# Side-chain swaps in a minibinder against a UBC core domain-containing protein

The target was a UBC core domain-containing protein from Betaproteobacteria.

Target sequence: MACSFTRPPPTLAQRAAELRALPFEGAQLKFFSGRSLHYRFHIAPSEFGRLYECELRLTPDTYSPEMYVLSPDLKVLAGDSPLPHVYPSKRAGTRLCLWLPKEREWQSQMSLTDTYIAWTSEWLWYFENWLATGMWEGGGEHPQTREKRWGSRK

Starting binder: QREYYLESEKTFKKRGKFAKNILKARGMPLDDPEVKETLDKLEKSNSPEEASEYGKQLRRLYDEYVRRNQ

Structure prediction before any mutation:
Amino acid sequence: MACSFTRPPPTLAQRAAELRALPFEGAQLKFFSGRSLHYRFHIAPSEFGRLYECELRLTPDTYSPEMYVLSPDLKVLAGDSPLPHVYPSKRAGTRLCLWLPKEREWQSQMSLTDTYIAWTSEWLWYFENWLATGMWEGGGEHPQTREKRWGSRK
Amino acid sequence: QREYYLESEKTFKKRGKFAKNILKARGMPLDDPEVKETLDKLEKSNSPEEASEYGKQLRRLYDEYVRRNQ
């Protein structure tokens, strides 16, 4: 009977408690209509990385959480290069592609701390290297052509 | 106070390479002996806590470089 998918997923209240336990100073957690949760926080992927303002959204109408980078504007940082590993979005910010659904990397019983939070830090780390080199080293093939390279000096 | 959360094992393995790439792109000379030593220690660290120590050292060196070159 037991398998990894038979447990009920955490409730929205349990998710809020998990996020409140995170050590991000000044983080904001808000409920909307009792059914959605937005968690806004600041994270740097390394001690010398940029500080990013991010928002994690849990909504009842989606299969999985959504992570947005609200600042800095990643499209501005990327210049004319298309951003790698993002989803299109009409919302403010940039929606990150943190995992591949075909590989079933996210499952609803998983900790947000060990998945979305950690994966955001990882994504930002690869993003900063990509800004520096033009190469995305975070997995999957991303064509590395001259048209996709950043200038050598910025 | 800056806050960041947990490096994954993948990012931990790449920390030295990425630090070099990022600092070089920001114009920091990497041939300074103190910078080289700190980057080497970062690459050879065995835990996220140890890596954080050397990352903070790199940040101080970078901040000093920026201040000197304003």
């Amino acid at each position: 009977m037991a398998c990894s998918f038979t447990r009920p997923p955490p409730t929205l209240a349990q998710r809020a408690a998990e996020l409140r336990a995170l050590p991000f100073e000044g983080a904001q957690l808000k409920f909307f209509s009792g059914r959605s949760l937005h968690y806004r926080f600041h994270i740097a992927p390394s001690e010398f990385g940029r500080l990013y303002e991010c928002e994690l959204r849990l909504t009842p109408d989606t299969y999985s959480p959504e992570m947005y980078v609200l600042s800095p504007d990643l499209k501005v940082l990327a210049g004319d290069s298309p951003l790698p590993h993002v989803y299109p979005s009409k919302r403010a910010g940039t929606r990150l592609c943190l995992w591949l659904p075909k590989e079933r990397e996210w499952q609803s019983q998983m900790s947000l701390t060990d998945t979305y939070i950690a994966w955001t830090s990882e994504w930002l780390w690869y993003f900063e290297n990509w800004l520096a080199t033009g190469m995305w080293e975070g997995g999957g093939e991303h064509p590395q052509t001259r048209e996709k390279r950043w200038g050598s000096r910025k | 106070q800056r806050e960041y959360y947990l490096e994954s094992e993948k990012t931990f393995k790449k920390r030295g390479k990425f630090a070099k790439n990022i600092l070089k792109a920001r114009g920091m000379p990497l041939d300074d002996p103190e910078v080289k030593e700190t980057l080497d220690k970062l690459e050879k660290s065995n835990s996220p806590e140890e890596a954080s120590e050397y990352g903070k050292q790199l940040r101080r060196l970078y901040d000093e470089y920026v201040r000197r070159n304003q």

All structures and outcomes here were computational predictions, and none was measured experimentally.

Variant 1. With the binder swaps T11H and A19W, predicted binding was essentially unchanged. H11 kept threonine's contacts with target W125 and Y126, reached E122 and hydrogen-bonded to Y126. W19 extended alanine's contact with target F48 to E47. However, the binder moved, and its K14 lost a salt bridge to target E137. Gains and losses may have cancelled, and the start remained the running best.

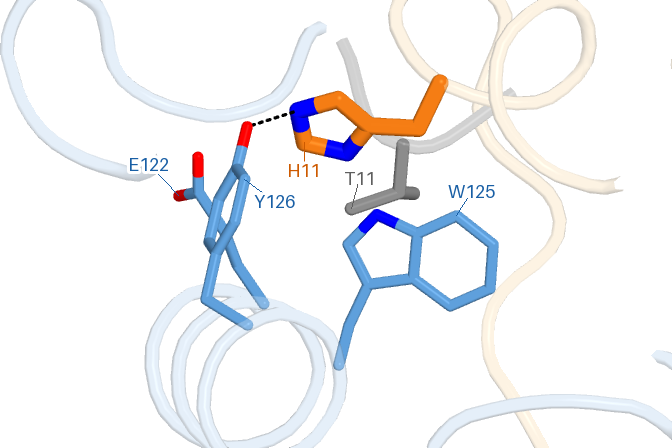
T11H beside target E122, W125 and Y126, with the old side chain gray, the new one orange and target residues blue. The close-ups each come from a single predicted structure, whose polar contacts are dashed; a bond that most other predictions lack is treated as absent in the text.

Variant 2. R2P, Y4N and R26M together were superior by the score and became the running best. Positions 2 and 4 gave up hydrogen bonds to target G49 and E47. Methionine lacked R26's hydrogen bond to the target F48 backbone, but also removed a positive charge near target R50. The binder resettled, bringing its I22 against target N129 and its L23 against target F48. Reduced repulsion and new packing plausibly outweighed the lost bonds.

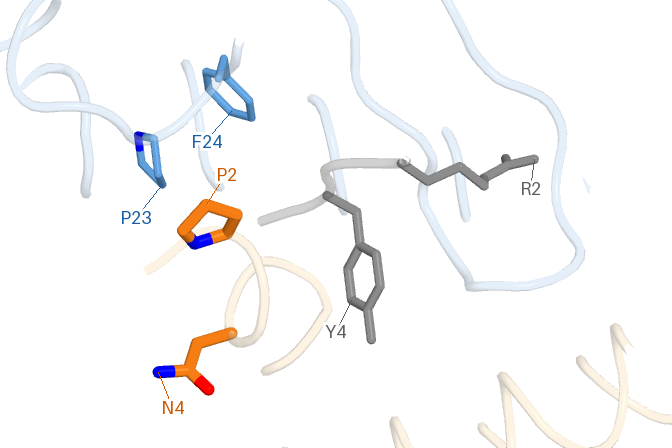
Y4N and R2P near target P23 and F24, with the old binder laid onto the new pose.

Variant 3. Y5E, G55I and K56N gave much weaker predicted binding. The binder's loop tyrosine had rested against target A118 and S121, whereas glutamate found no lasting partner. I55 reached target E47 and W125, but N56 only grazed E47, and binder S52 lost its hydrogen bond to that glutamate. Bulk in place of glycine may have displaced the third helix.

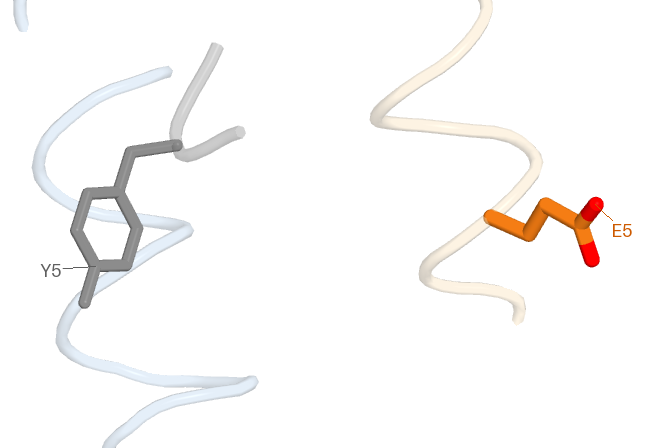
Y5E, with the old binder laid onto the new pose and no target residue close enough to draw.

Variant 4. Combining T11L, I22L and G55H proved far inferior by the score. L11 added target E122, and H55 leaned on target E47 and F48. Leucine at 22 kept target F48 and E128 but lost W125 and N129, suggesting that branching mattered even at equal size. Binder S52 again lost its hydrogen bond when position 55 grew.

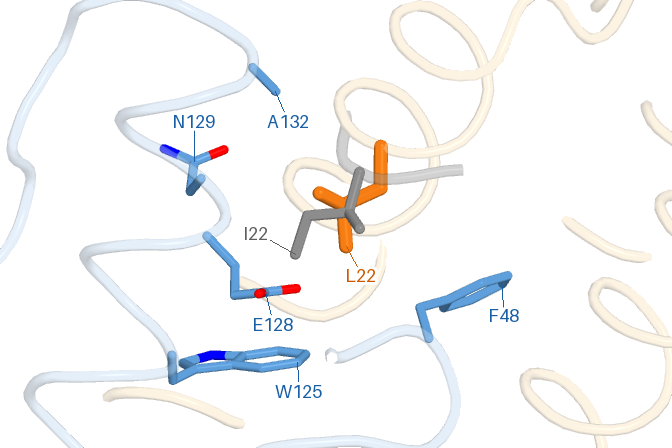
I22L among target F48, W125, E128, N129 and A132.

Variant 5. The binder carrying L6F, S8T and F18M was predicted to bind more weakly. Where leucine had skimmed target S121, F6 engaged the hydrophobic target residues F24, I43, I117 and A118. T8 kept serine's hydrogen bond to target E122. In the first helix, however, position 18 lost target Y126 and E137, I22 lost target W125 and E128, and K14's salt bridge broke. The helix's losses apparently exceeded the loop's gains.

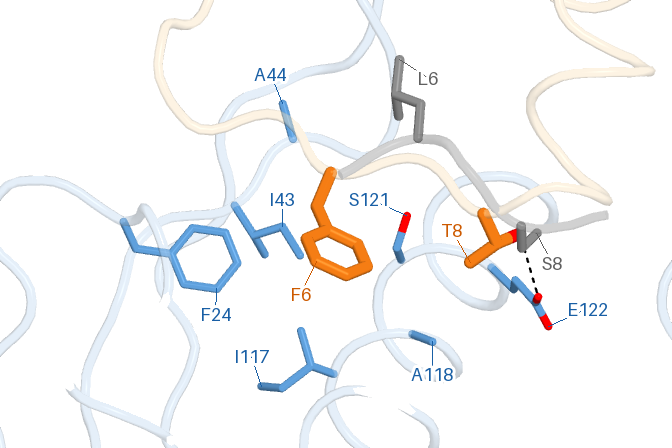
L6F and S8T near target F24, I43, I117, A118 and E122, with the old binder laid onto the new pose.

Variant 6. Pairing L6F with T11I tightened predicted binding, and both swaps entered the running best. The phenyl ring lay against target F24, I117 and A118, a nonpolar surface suited to an aromatic group. I11 kept target W125 and Y126 and added E122, while binder R15 reached target W125. The opposite result in variant 5 showed how much the swaps accompanying L6F mattered.

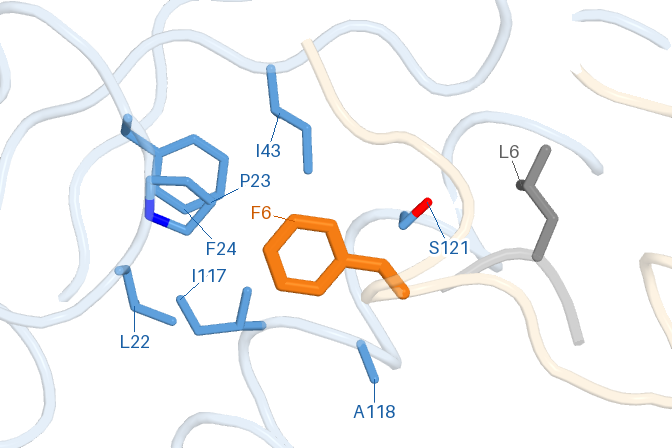
L6F near target F24, I117 and A118, with the old binder laid onto the new pose.

Variant 7. By the score, I11T, R15K and Q57E were far inferior to the running best. Returning to threonine cost position 11 its contact with target Y126. K15 formed a salt bridge with target E47, but binder I22 left target W125 and binder L23 left target F48. Position 57 had no lasting contact before or after. The new charge pair seemingly could not replace hydrophobic packing.

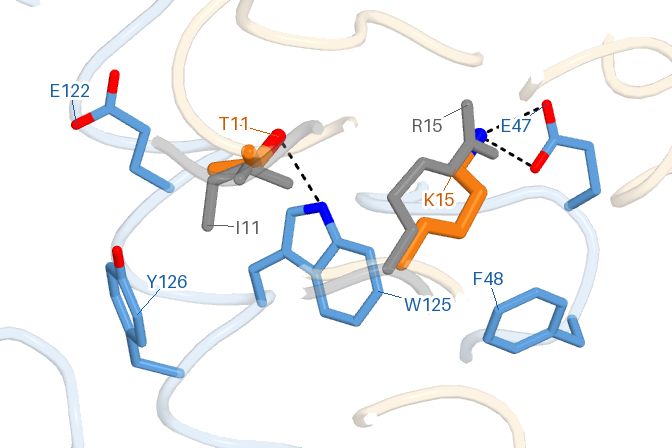
I11T and R15K with target E47, F48, E122, W125 and Y126.

Variant 8. Predicted binding weakened sharply with E3Q and N21T. Glutamine removed a negative charge near target E47, ordinarily a helpful change. Threonine still touched target T133 but lacked asparagine's hydrogen bond to target N129. Binder R15 and I22 also lost target W125, and binder F18 lost target Y126, so that bond may have helped seat the first helix.

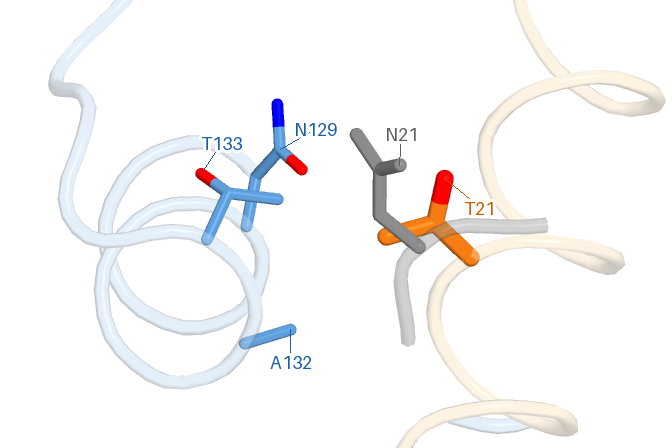
N21T beside target N129, A132 and T133.

Variant 9. Q1V, K17M and I22V left the design inferior by the score. V1 gained target P23 and F24, but uncharged M17 could only rest against target E137, where lysine had made a salt bridge. V22, a carbon smaller than isoleucine, no longer reached target W125. Either loss could have contributed.

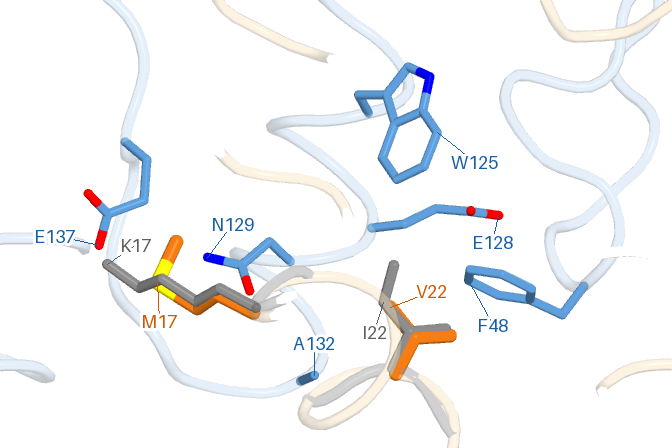
I22V and K17M with target F48, W125, E128 and E137.

Variant 10. With K10A and K14S, the binder was predicted to bind more tightly and became the running best. K10 had only brushed target Y126, whereas alanine sat against both E122 and Y126. S14 exchanged lysine's salt bridge and hydrogen bond with target E137 for a hydrogen bond to target W125. Shorter side chains perhaps let the helix settle more comfortably, and in the altered pose binder Y5 met target P45 and S46.

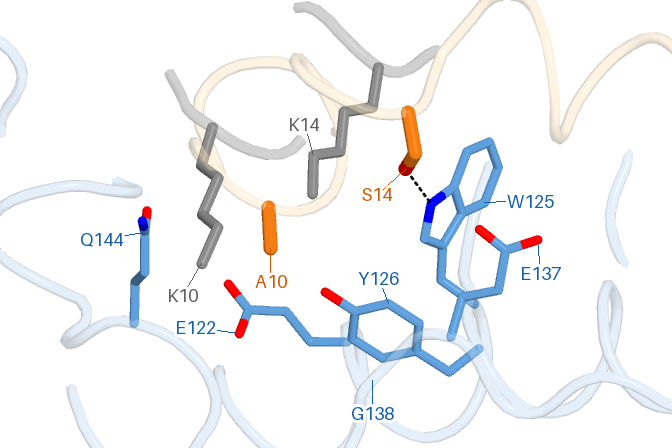
K10A and K14S near target E122, W125, Y126 and E137.

Variant 11. The pair E3S and F18L was far inferior by the score. S3 scarcely reached target P23, while L18 kept target W125, Y126 and N129 but lost E137. Binder Q1 and S14 lost their hydrogen bonds to target P23 and W125, respectively. Because binder F6 and I11 gained packing, the contacts explained the size of the drop poorly.

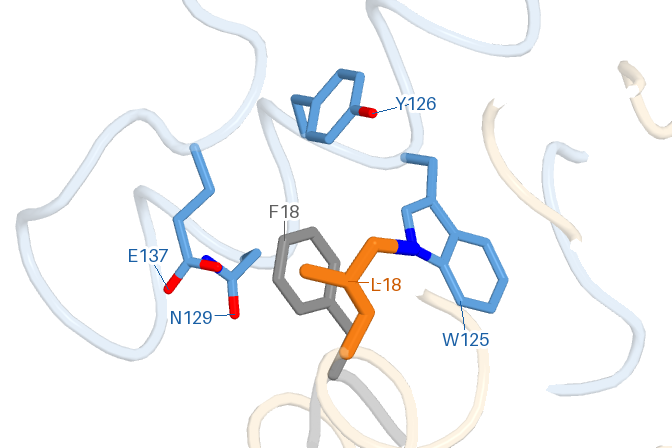
F18L with target W125, Y126, N129 and E137.

Variant 12. F18L with R59P was predicted to bind far more weakly, and the binder could not be placed reliably. R59 had lain against target E47 and F48. Proline lacks the backbone hydrogen that a helix needs, so it may have distorted the third helix, though there were no dependable new contacts to inspect.

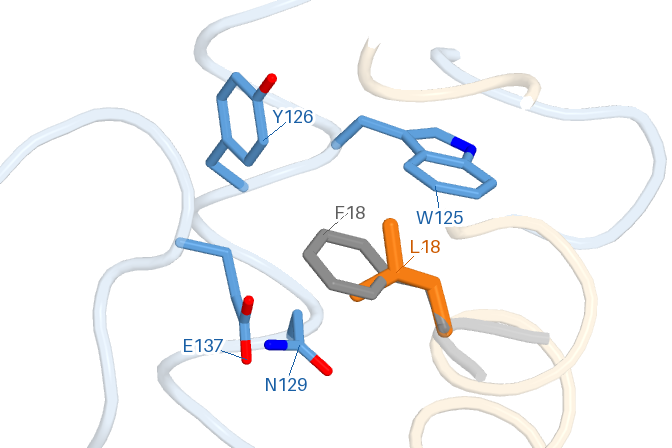
F18L shown with target W125, Y126, N129 and E137.

Variant 13. E9N, N21Y and S52K produced a variant far inferior by the score, with no trustworthy bound arrangement. E9 had lacked a lasting partner, but N21 had hydrogen-bonded to target N129 and S52 to target E47. Much larger side chains probably fitted one or both of these polar sites badly.

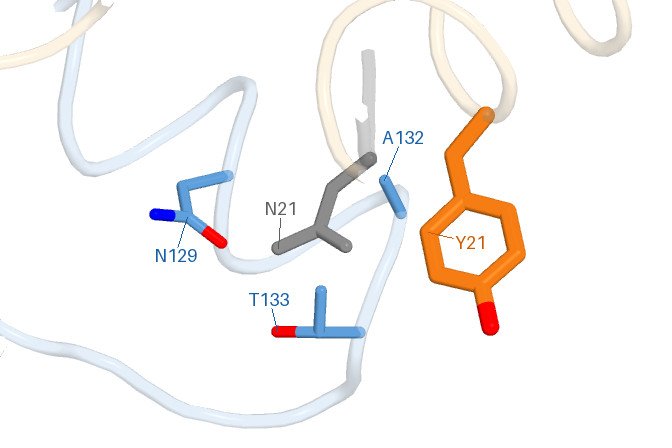
N21Y shown with target N129, A132 and T133.

Variant 14. Tighter predicted binding followed E3I, S8T and F18L, which all joined the running best. Glutamate at 3 had made no lasting contact, whereas isoleucine lay along target A44, S46 and E47 without bringing a like charge. T8 preserved the hydrogen bond to target E122 and added packing with A118. L18 retained all of phenylalanine's partners, and binder F6 reached target L22 and P23. Since F18L and S8T had also appeared in inferior variants, I3 was a plausible contributor, but its effect was not isolated.

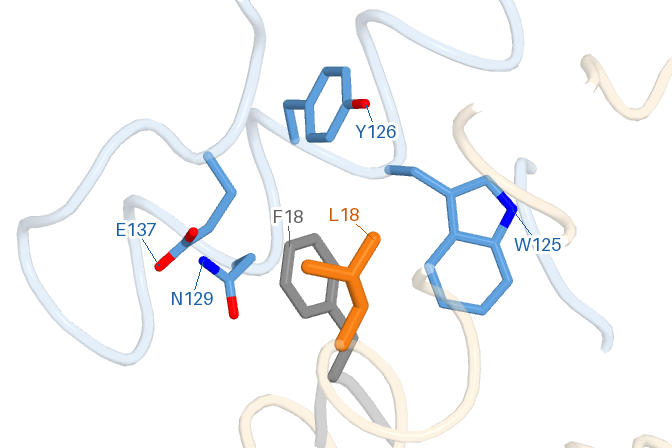
F18L beside target W125, Y126, N129 and E137.

Variant 15. S14D, I22F and K56G greatly weakened predicted binding. D14 hydrogen-bonded to target W125 and N129 but placed a negative charge near target E137. F22 kept target F48 and gained G49 while losing W125, E128 and N129, as though the ring did not fit isoleucine's space. G56 surrendered most of lysine's contact with target E47.

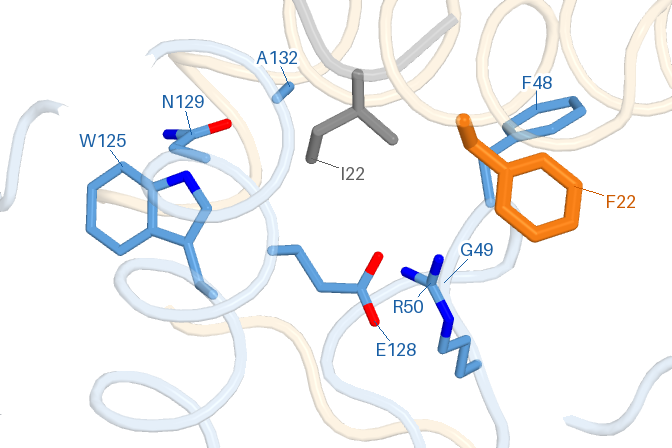
I22F among target F48, G49, W125, E128 and N129.

Variant 16. F6Y, T8I and S52R were together far inferior by the score. Y6 left the target patch of L22, P23, F24, T113 and I117, possibly because its hydroxyl was costly to bury. I8 kept threonine's packing but had no hydroxyl to bond with target E122. R52 turned serine's hydrogen bond with target E47 into a salt bridge, which did not rescue the variant.

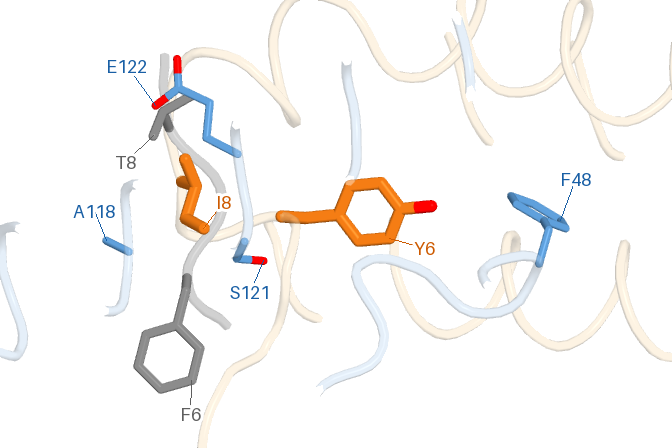
F6Y and T8I with target F48, A118, S121 and E122, with the old binder laid onto the new pose.

The overall best was variant 14, which carried R2P, E3I, Y4N, L6F, S8T, K10A, T11I, K14S, F18L and R26M. It was predicted to bind far more tightly than the start, and its interface was modelled with confidence.

Final binder: QPINYFETEAIFKSRGKLAKNILKAMGMPLDDPEVKETLDKLEKSNSPEEASEYGKQLRRLYDEYVRRNQ

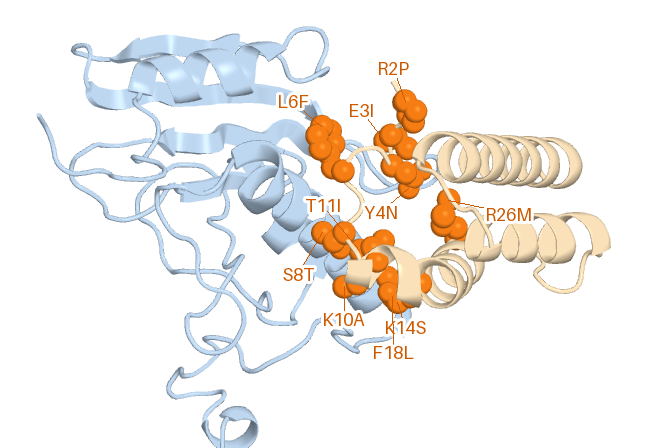
The final complex, with the target pale blue, the binder pale orange and side chains that differ from the start as orange spheres.

Because swaps always came in groups, the target's preferences at single positions remained inferences. The predictions favored a hydrophobic face on the binder's first helix, with I11, L18 and I22 covering target W125 and its neighbors, and A19, I22 and L23 meeting target F48. In the binder's loop, they favored isoleucine at 3, phenylalanine at 6 against target F24 and I117, and a small hydroxyl-bearing residue at 8 for target E122. Small residues suited binder positions 10 and 14, and an uncharged one suited 26. The favored design also kept polar links from binder K17, N21 and S52 to target E137, N129 and E47, respectively.

The predictions disfavored variants that reshaped binder I22, replaced N21, enlarged S52 or G55, put tyrosine at 6 or proline at 59, or placed an acid at 5 or 14. New salt bridges to target E47 did not compensate when hydrophobic packing was lost elsewhere.